Designing a minibinder against a Paenibacillus YopX family protein

The site on this YopX family protein from Paenibacillus mixes aromatic and aliphatic side chains with charged groups and stretches of backbone. A binder has to cover the greasy parts without stranding polar groups that would otherwise bond to water. Here a 65-residue minibinder takes on that problem. All structures and binding outcomes below are computational estimates, and none has been measured.

Target sequence: MSRPIKFRGQPIDGSGWVYGYYVYTFEIGYYSQGHTDVPPRLHYIFGDSGDYCEVKAETVGQYTGLNDRNGKEIYDRHKVKFKRFTNEYIGVVHFEKGCFVVKWESVVGSYNEKASHSVYLKDCENIEIIGDEFHFLKGEDNNA

Starting binder: GLTLEEKYEKYKKEAKEQGKPIPFIFEEDIPLETAKAIYEIYKKKYGEDDIRTQNLLDTIKELEQ

A model of the two together, with the target as the first chain:
């Protein structure tokens, strides 16, 4: 049971998300600009139309193979709300040791000590995507 | 294999012969499955003989060795 090859990333020159095939390779068009030295490597997402977009490296995330309660595809670094037993939690999707997990922290004790939690994504119920770890929810930046 | 500069000169010559833009160059560290997927997209979009499509095919051949 293979997960489809899908990634997403935020364009370096805009907001929002692009989806497709992730490639980390030499800057496209570098030599056409007249350069003769070794190009830098950049992060790209190639869409199904063949268009490509340079994306911010830290935003690149893989499709988990699971969808949320609204049918939206869950990606690495999504912030999700989910249920376990009778409680509701908010955490961030991570890929660790071959598996997708949801991680979050809680505050314990009177000294604000933090406890870290991790559960398998596949074991989370009623998952709803509510955002991203990197605060890329500012799609309404009117002062860009 | 060819160095980055040797690949660039090869594709520059081929692009000139076809009257097309110089394509980008993929390295051998692109995952094979990803290279194959992009190759199929480019074959549909630009045709089998397009230099960009051929660059992907060359990359796939290198990865399969």
């Amino acid at each position: 049971m293979s997960r489809p090859i899908k990634f997403r990333g935020q364009p370096i020159d805009g907001s929002g998300w692009v989806y497709g095939y992730y490639v980390y390779t030499f800057e496209i068009g570098y030599y056409s600009q007249g350069h003769t030295d070794v190009p830098p490597r950049l992060h790209y997402i190639f869409g199904d139309s063949g268009d490509y977009c340079e994306v911010k490296a830290e935003t690149v995330g893989q499709y988990t193979g699971l969808n949320d309660r609204n049918g939206k595809e869950i990606y690495d670094r999504h912030k999700v709300k989910f249920k376990r037993f009778t409680n509701e939690y908010i955490g961030v999707v991570h890929f660790e040791k071959g598996c997708f997990v949801v991680k979050w922290e809680s505050v314990v004790g009177s000294y604000n000590e933090k406890a870290s939690h991790s559960v398998y994504l596949k074991d989370c119920e009623n998952i709803e995507i509510i955002g991203d770890e990197f605060h890329f929810l500012k799609g309404e930046d009117n002062n860009a | 294999g060819l160095t980055l500069e040797e690949k660039y000169e090869k594709y520059k010559k081929e692009a000139k012969e076809q009257g097309k833009p110089i394509p980008f160059i993929f390295e051998e560290d692109i995952p094979l499955e990803t290279a194959k997927a992009i190759y199929e997209i480019y074959k549909k979009k630009y045709g089998e003989d397009d230099i960009r499509t051929q660059n992907l095919l060359d990359t796939i051949k290198e990865l399969e060795q």

Every replacement is in the binder. Each mutant is made from, and compared with, the current lead, which at first is the starting design.

Mutant 1. In the binder's first helix, Glu5 has no lasting partner and Tyr8 lies against target Tyr31, while loop residue Glu27 touches target Phe26. How does Glu5Lys/Tyr8Arg/Glu27Ala fare? Result: It ranks worse and is set aside. No reliable binding arrangement is predicted. Losing the aromatic contact or making the binder more positive could be responsible.

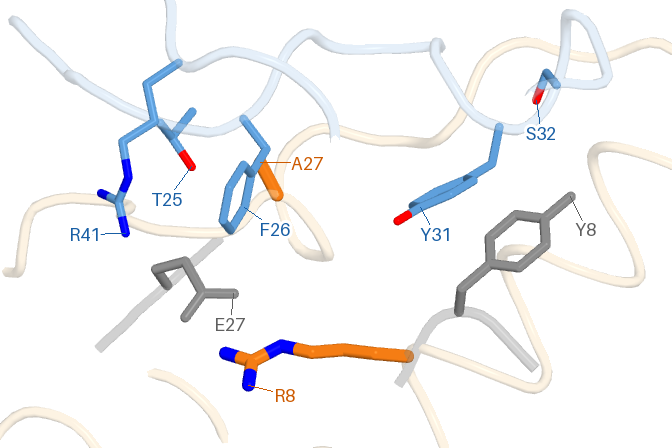
Glu27Ala and Tyr8Arg, overlaid on the earlier pose near target Phe26, Tyr31 and Arg41, with old side chains gray, new ones orange and target residues blue. Throughout, dashed lines are the polar contacts of just the one model drawn; the text follows the consensus of the predictions, so the two can differ.

Mutant 2. In the binder's loop, Ile22 grazes target Ser32 and Glu27 rests on target Phe26. What follows from Ile22Arg/Glu27Asp? Result: The mutant ranks better and becomes the current lead. Asp27 forms a salt bridge with target Arg41, Arg22 finds no regular partner, and binder Phe26 loses touch with target Thr25. The shorter acid plausibly places its charge better, though neither replacement is tested alone.

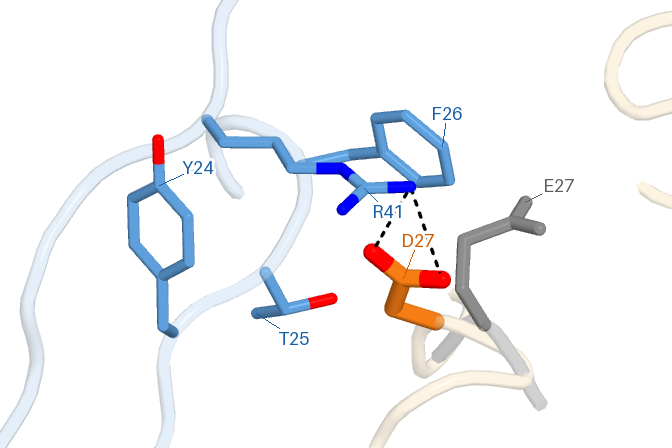
Glu27Asp with target Thr25, Phe26 and Arg41.

Mutant 3. Binder Phe26, in the loop, contacts target Phe46, and Glu33, in the second helix, contacts target Ile5. What does Phe26Leu/Glu33Met do? Result: It ranks far worse, and the model cannot place it with confidence. Leucine may be a poor substitute for a broad, flat ring here, but Met33 could share the blame.

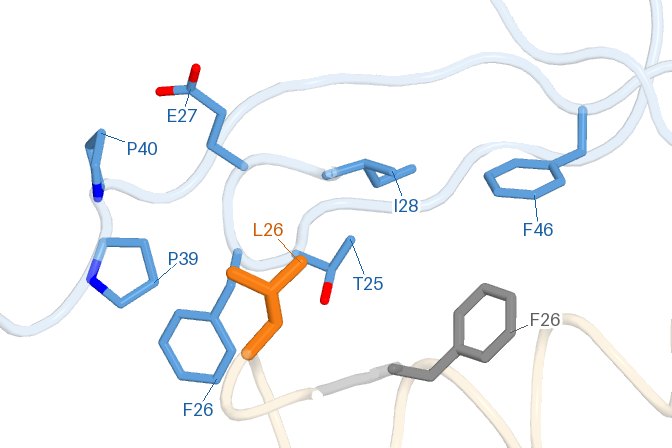
Phe26Leu, overlaid on the earlier pose near target Thr25, Phe26 and Phe46.

Mutant 4. Binder loop residues Phe24 and Asp27 meet target Phe46 and Arg41, respectively, and second-helix Ile41 lies against target Tyr21 and Asp48. Where does Phe24Leu/Asp27Tyr/Ile41His rank? Result: Far worse than the current lead, with no dependable docking. Tyrosine cannot keep the salt bridge, and histidine brings polarity to a mostly nonpolar contact. Either could explain the drop, so this says little about Leu24 itself.

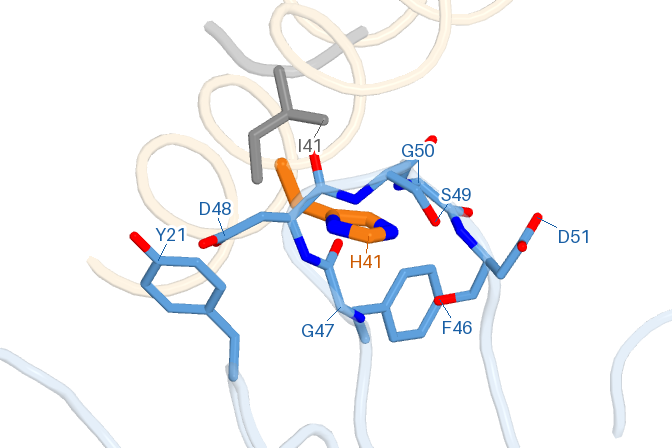
Ile41His, overlaid on the earlier pose near target Tyr21, Phe46 and Asp48.

Mutant 5. In the binder's loop, Arg22 has no settled partner and Ile30 touches target Val23. What is the effect of Arg22Leu/Ile30Leu? Result: The pair ranks worse and is dropped. Leu22 reaches target Tyr31 and Leu30 still touches target Val23, so these contacts do not explain the decline.

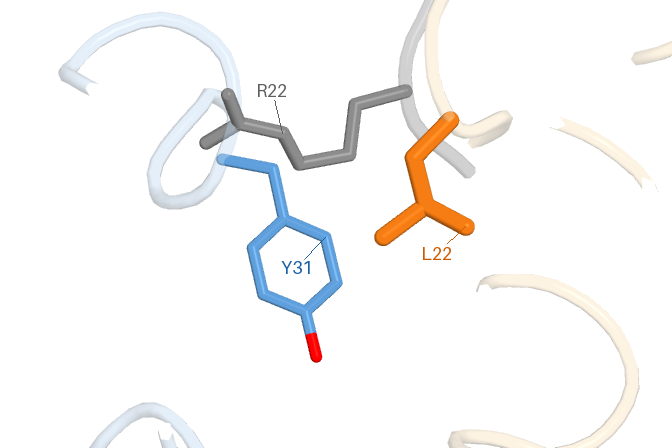
Arg22Leu beside target Tyr31, with the old binder overlaid on the new pose.

Mutant 6. Binder Arg22 is still unpartnered, Asp27 pairs with target Arg41, and Ile41 covers target Tyr21 and Asp48. How does Arg22Pro/Asp27Glu/Ile41Ala compare? Result: It ranks far worse, and its placement is uncertain. Alanine gives up most of isoleucine's nonpolar surface, proline restricts the loop, and glutamate restores a side chain that lacked the salt bridge in the starting design. Any of these may contribute.

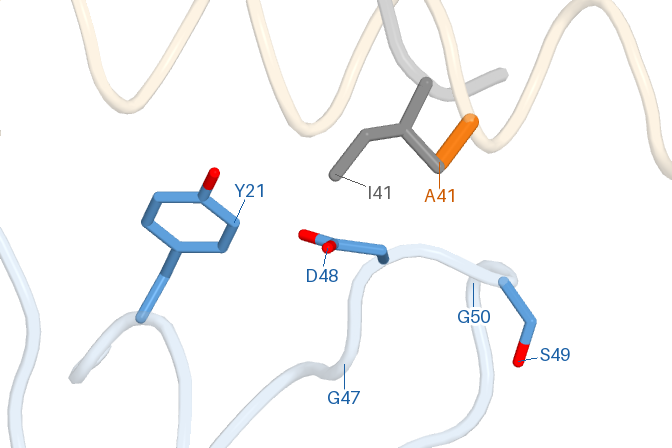
Ile41Ala with target Tyr21, Asp48 and Ser49.

Mutant 7. Binder Phe24 leans on target Phe46, and Ile38, in the second helix, sits against target Tyr21 and Phe46. What happens with Phe24Met/Ile38Trp? Result: The ranking is far worse, and no convincing complex emerges. Tryptophan may be too bulky to fit between the helix and those target rings, although the effect of Met24 cannot be separated out.

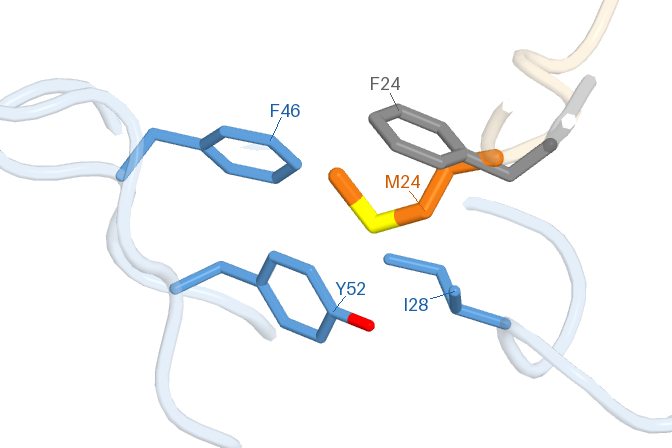
Phe24Met, overlaid on the earlier pose near target Ile28, Phe46 and Tyr52.

Mutant 8. Binder Glu5 has no regular target contact. In the second helix, Thr34 brushes target Ile5, Tyr21, Tyr22 and Val23, and Tyr42 brushes target Phe46 and Gly50. What comes of Glu5Gly/Thr34Ile/Tyr42Asp? Result: This mutant ranks far worse and has no trustworthy placement. Glycine tends to weaken helices, isoleucine could crowd a close approach, and aspartate puts a charge beside a nonpolar ring. Even light contacts may limit what fits.

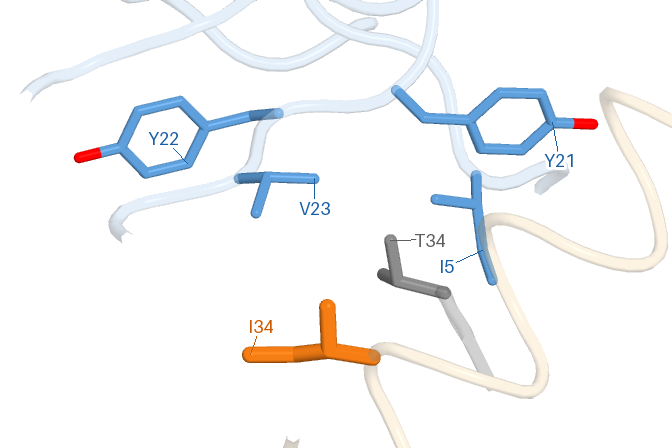
Thr34Ile, overlaid on the earlier pose near target Ile5, Tyr21, Tyr22 and Val23.

Mutant 9. Neither Lys12, in the binder's first helix, nor Pro23, in its loop, touches the target consistently. What does Lys12Glu/Pro23Met change? Result: It ranks far better and takes over as the current lead. Glu12 nestles against target Gly29, Tyr31 and Ser32, hydrogen-bonding to the backbone of Tyr30, Tyr31 and Ser32 and to the Ser32 side chain. Met23 makes a main-chain hydrogen bond with the backbone of target Gly29. Binder Leu4 also reaches target Tyr31, and Lys16 engages target Ser32. Both replacements make chemical sense: a carboxylate can accept bonds from backbone NH groups, and removing proline gives the loop an NH of its own.

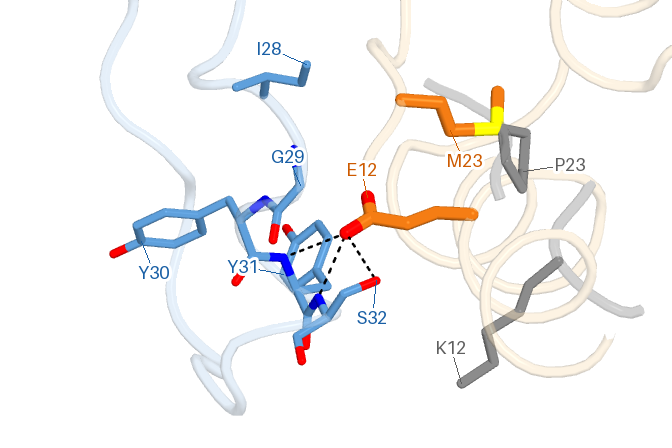
Lys12Glu and Pro23Met with target Gly29, Tyr30, Tyr31 and Ser32.

Mutant 10. Binder Asp27 now touches target Phe26 as well as pairing with Arg41, and second-helix Ala37 faces target Tyr21. How does Asp27Asn/Ala37Met rank? Result: Far worse, with the binder's position left unresolved. Asparagine keeps aspartate's size but loses its charge, while methionine needs much more room than alanine. A lost salt bridge and crowding are both plausible causes.

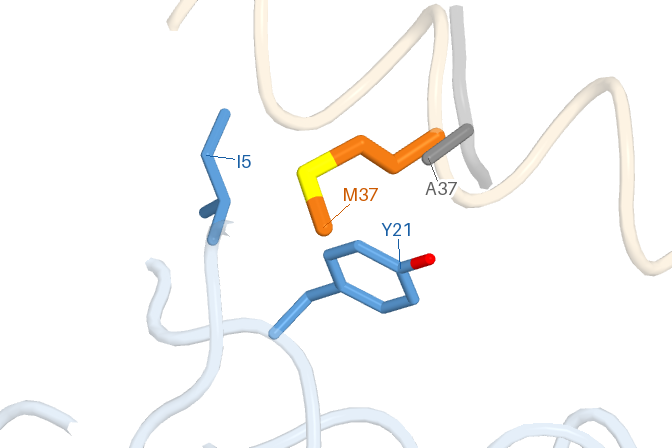
Ala37Met, overlaid on the earlier pose near target Ile5 and Tyr21.

Mutant 11. Binder Glu12 bonds to the target backbone from Tyr30 to Ser32, and Phe24 contacts target Thr25, Ile28, Tyr44, Phe46 and Tyr52. What does Glu12Arg/Phe24Trp bring? Result: It ranks worse, and the binder settles in a different position. Arg12 touches target Tyr31 and Thr36 without the hydrogen bonds, and Trp24 moves to target Tyr31. Binder Met23 picks up target Ile28 and Phe46, while Lys16 loses its bond to target Ser32. Arginine cannot accept hydrogen bonds as glutamate does, and tryptophan may be too large for the old site.

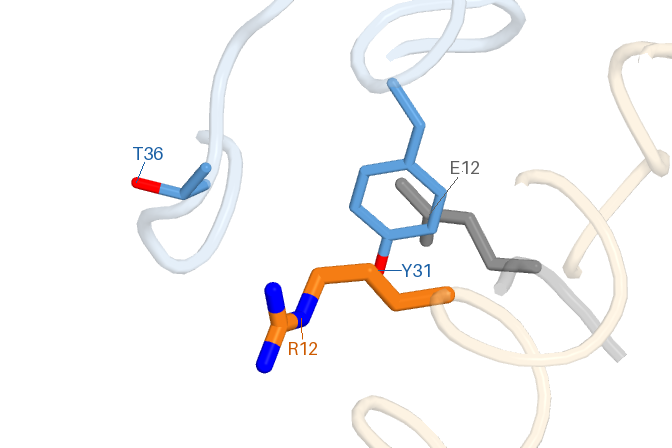
Glu12Arg near target Tyr31 and Thr36, with the old binder overlaid on the new pose.

Mutant 12. In the binder's loop, Asp27 meets target Phe26 and Arg41, and Ile30 meets target Val23. What is the outcome of Asp27Tyr/Ile30Met? Result: The mutant ranks far worse and cannot be docked reliably. As in mutants 4 and 10, the charge facing target Arg41 is gone. The pattern suggests that it matters, though each case includes other replacements.

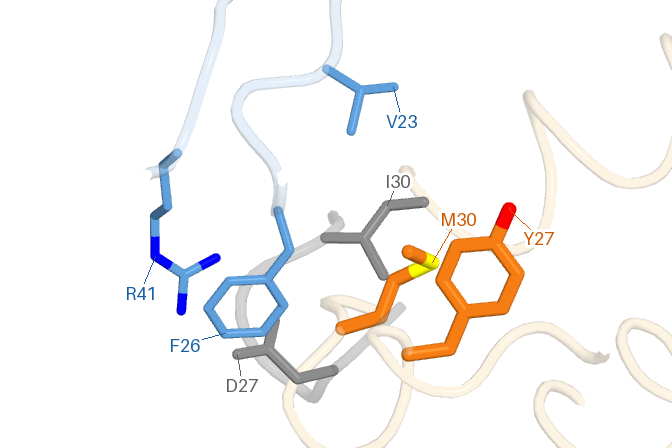
Asp27Tyr and Ile30Met, overlaid on the earlier pose near target Val23, Phe26 and Arg41.

Mutant 13. Binder Glu14, in the first helix, and Glu48, in a later loop, have no persistent target partners. Phe24 lies among target Thr25, Ile28, Tyr44, Phe46 and Tyr52. How does Glu14Leu/Phe24Leu/Glu48Pro perform? Result: It ranks better and is carried forward as the current lead. Leu24 keeps target Thr25, Tyr44 and Tyr52 and trades Ile28 and Phe46 for Glu27. Binder Tyr8 gains contact with target Phe26 and Glu27, including a hydrogen bond to the latter's backbone, while Glu12 lets go of the target Ser32 side chain. The smaller leucine may allow closer seating, but Leu14 and Pro48, which stay off the interface, could act indirectly.

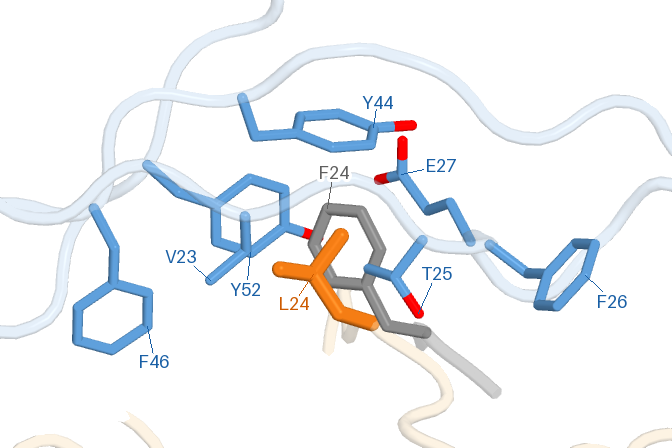
Phe24Leu with target Thr25, Glu27, Tyr44, Phe46 and Tyr52.

Mutant 14. Binder Arg22 now lies along target Tyr52 and forms a salt bridge with target Glu27, while Ile30 remains on target Val23. Where does Arg22Phe/Ile30Val land? Result: It ranks far worse, with no credible binding mode. Phenylalanine cannot pair with the target's acid, and valine offers less surface than isoleucine, so both replacements may cost something.

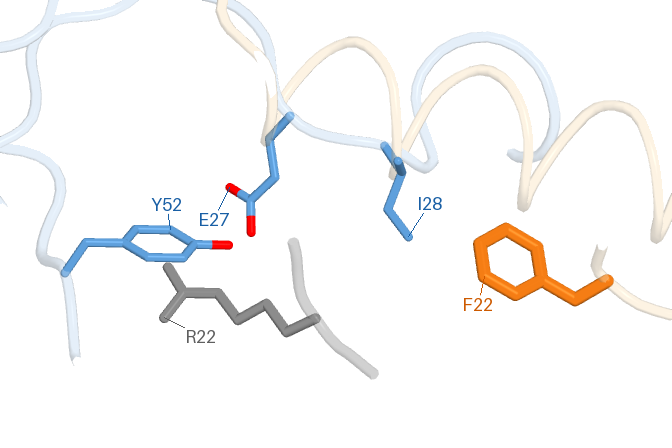
Arg22Phe, overlaid on the earlier pose near target Glu27, Ile28 and Tyr52.

Mutant 15. Binder Tyr8 contacts target Phe26, Glu27, Ile28, Tyr30, Tyr31 and Pro39 and hydrogen-bonds to the Glu27 backbone. Binder Phe26 covers target Val23 and Thr25. What results from Tyr8Ile/Phe26Asn? Result: The design ranks far worse, and the prediction fails to settle on a complex. Isoleucine lacks tyrosine's reach and hydroxyl, and asparagine is small and polar. Both rings probably matter, consistent with mutants 1 and 3.

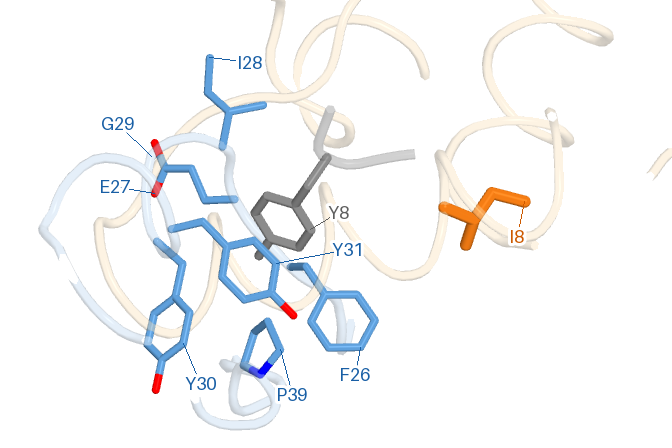
Tyr8Ile, overlaid on the earlier pose near target Phe26, Glu27, Tyr31 and Pro39.

Mutant 16. First-helix Leu4 touches target Phe26 and Pro39. Second-helix Lys45 hydrogen-bonds to the backbone of target Ser49 and pairs with target Asp51. What does Leu4Arg/Lys45Arg do? Result: It ranks about the same, so the current lead stays. Arg45 preserves both of lysine's interactions. Arg4 touches target Phe26 and Val38 but brings its charge close to target Arg41. Elsewhere, binder Phe26 gains target Phe46 and binder Glu12 loses target Ile28, among other adjustments. Gains and losses may simply cancel.

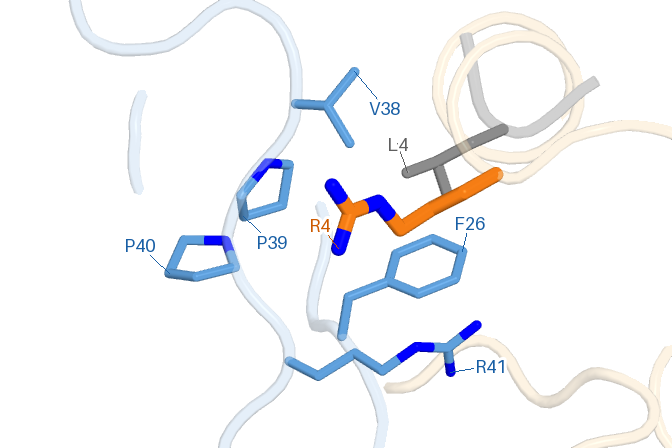
Leu4Arg with target Phe26, Val38, Pro39 and Arg41.

Mutant 17. Binder Met23 rests on target Ile28 and uses its backbone to hydrogen-bond with target Ile28 and Tyr52. Glu33 skims target Ile5, and Lys45 holds target Ser49 and Asp51. How does Met23Ser/Glu33Asn/Lys45Phe fare? Result: It ranks far worse, and where it would sit is unclear. Phenylalanine can make neither of lysine's polar interactions, and serine gives up methionine's nonpolar surface. Both are likely costs, though neither is isolated.

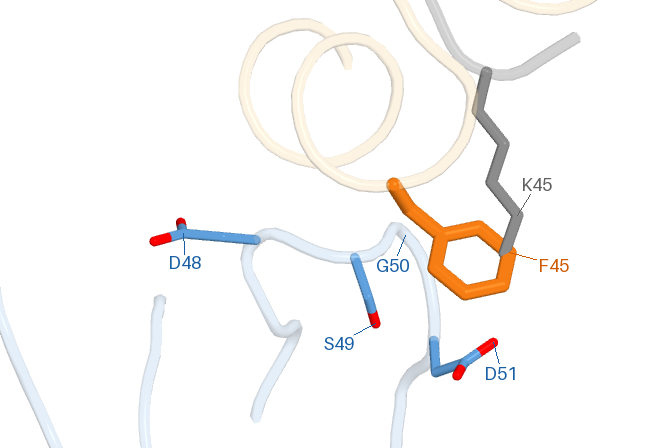
Lys45Phe, overlaid on the earlier pose near target Asp48, Ser49 and Asp51.

Mutant 18. Binder Met23 bonds to target Ile28 and Tyr52, and its neighbour Leu24 contacts target Thr25, Glu27, Tyr44 and Tyr52. What happens when Met23Pro/Leu24Phe restores the starting residues? Result: The mutant ranks far worse and takes up a different position. Pro23 has no lasting contact, Phe24 touches target Ile28, and binder Tyr8 loses target Phe26 and Glu27. Contacts gained elsewhere do not compensate. Because Phe24 is also present in mutant 9, proline and its missing NH are the likelier cause.

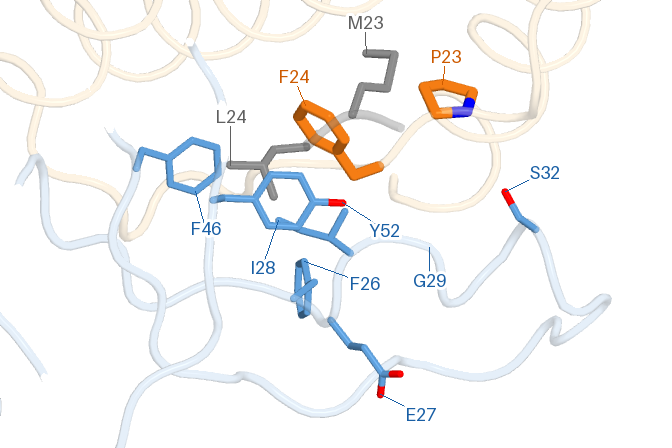
Leu24Phe and Met23Pro with target Glu27, Ile28, Gly29 and Tyr52.

The best design overall is mutant 13, which carries Lys12Glu/Glu14Leu/Ile22Arg/Pro23Met/Phe24Leu/Glu27Asp/Glu48Pro. It ranks far better than the starting design, and its interface is predicted with confidence.

Final binder: GLTLEEKYEKYEKLAKEQGKPRMLIFDEDIPLETAKAIYEIYKKKYGPDDIRTQNLLDTIKELEQ

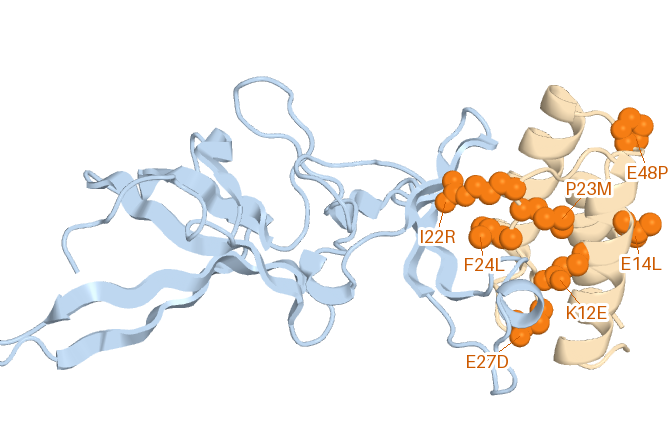
The whole final complex, with the target pale blue, the binder pale orange and side chains that differ from the start shown as orange spheres.

The predictions favor a binder that satisfies the target's backbone from Phe26 to Gly29. Binder Tyr8 supplies a broad ring and a hydrogen bond there, Glu12 supplies an acceptor, and Met23 and Ile25 offer main-chain groups. Around this stretch, the models prefer closely fitted nonpolar side chains: binder Leu24 against target Tyr44 and Tyr52, Phe26 and Ile30 over target Val23, and Ala37, Ile38, Ile41 and Tyr42 across target Tyr21 and Phe46.

They also favor matched charges, with binder Asp27 and Asp29 facing target Arg41, Arg22 facing target Glu27, and lysine or arginine at 45 facing target Asp51. The changes to avoid appear to be proline at binder position 23, a positive residue at 12, loss of the acid at 27 or the rings at 8 and 26, and extra bulk at 24, 37 or 38. Since every mutant combines replacements, these preferences for individual positions remain inferences.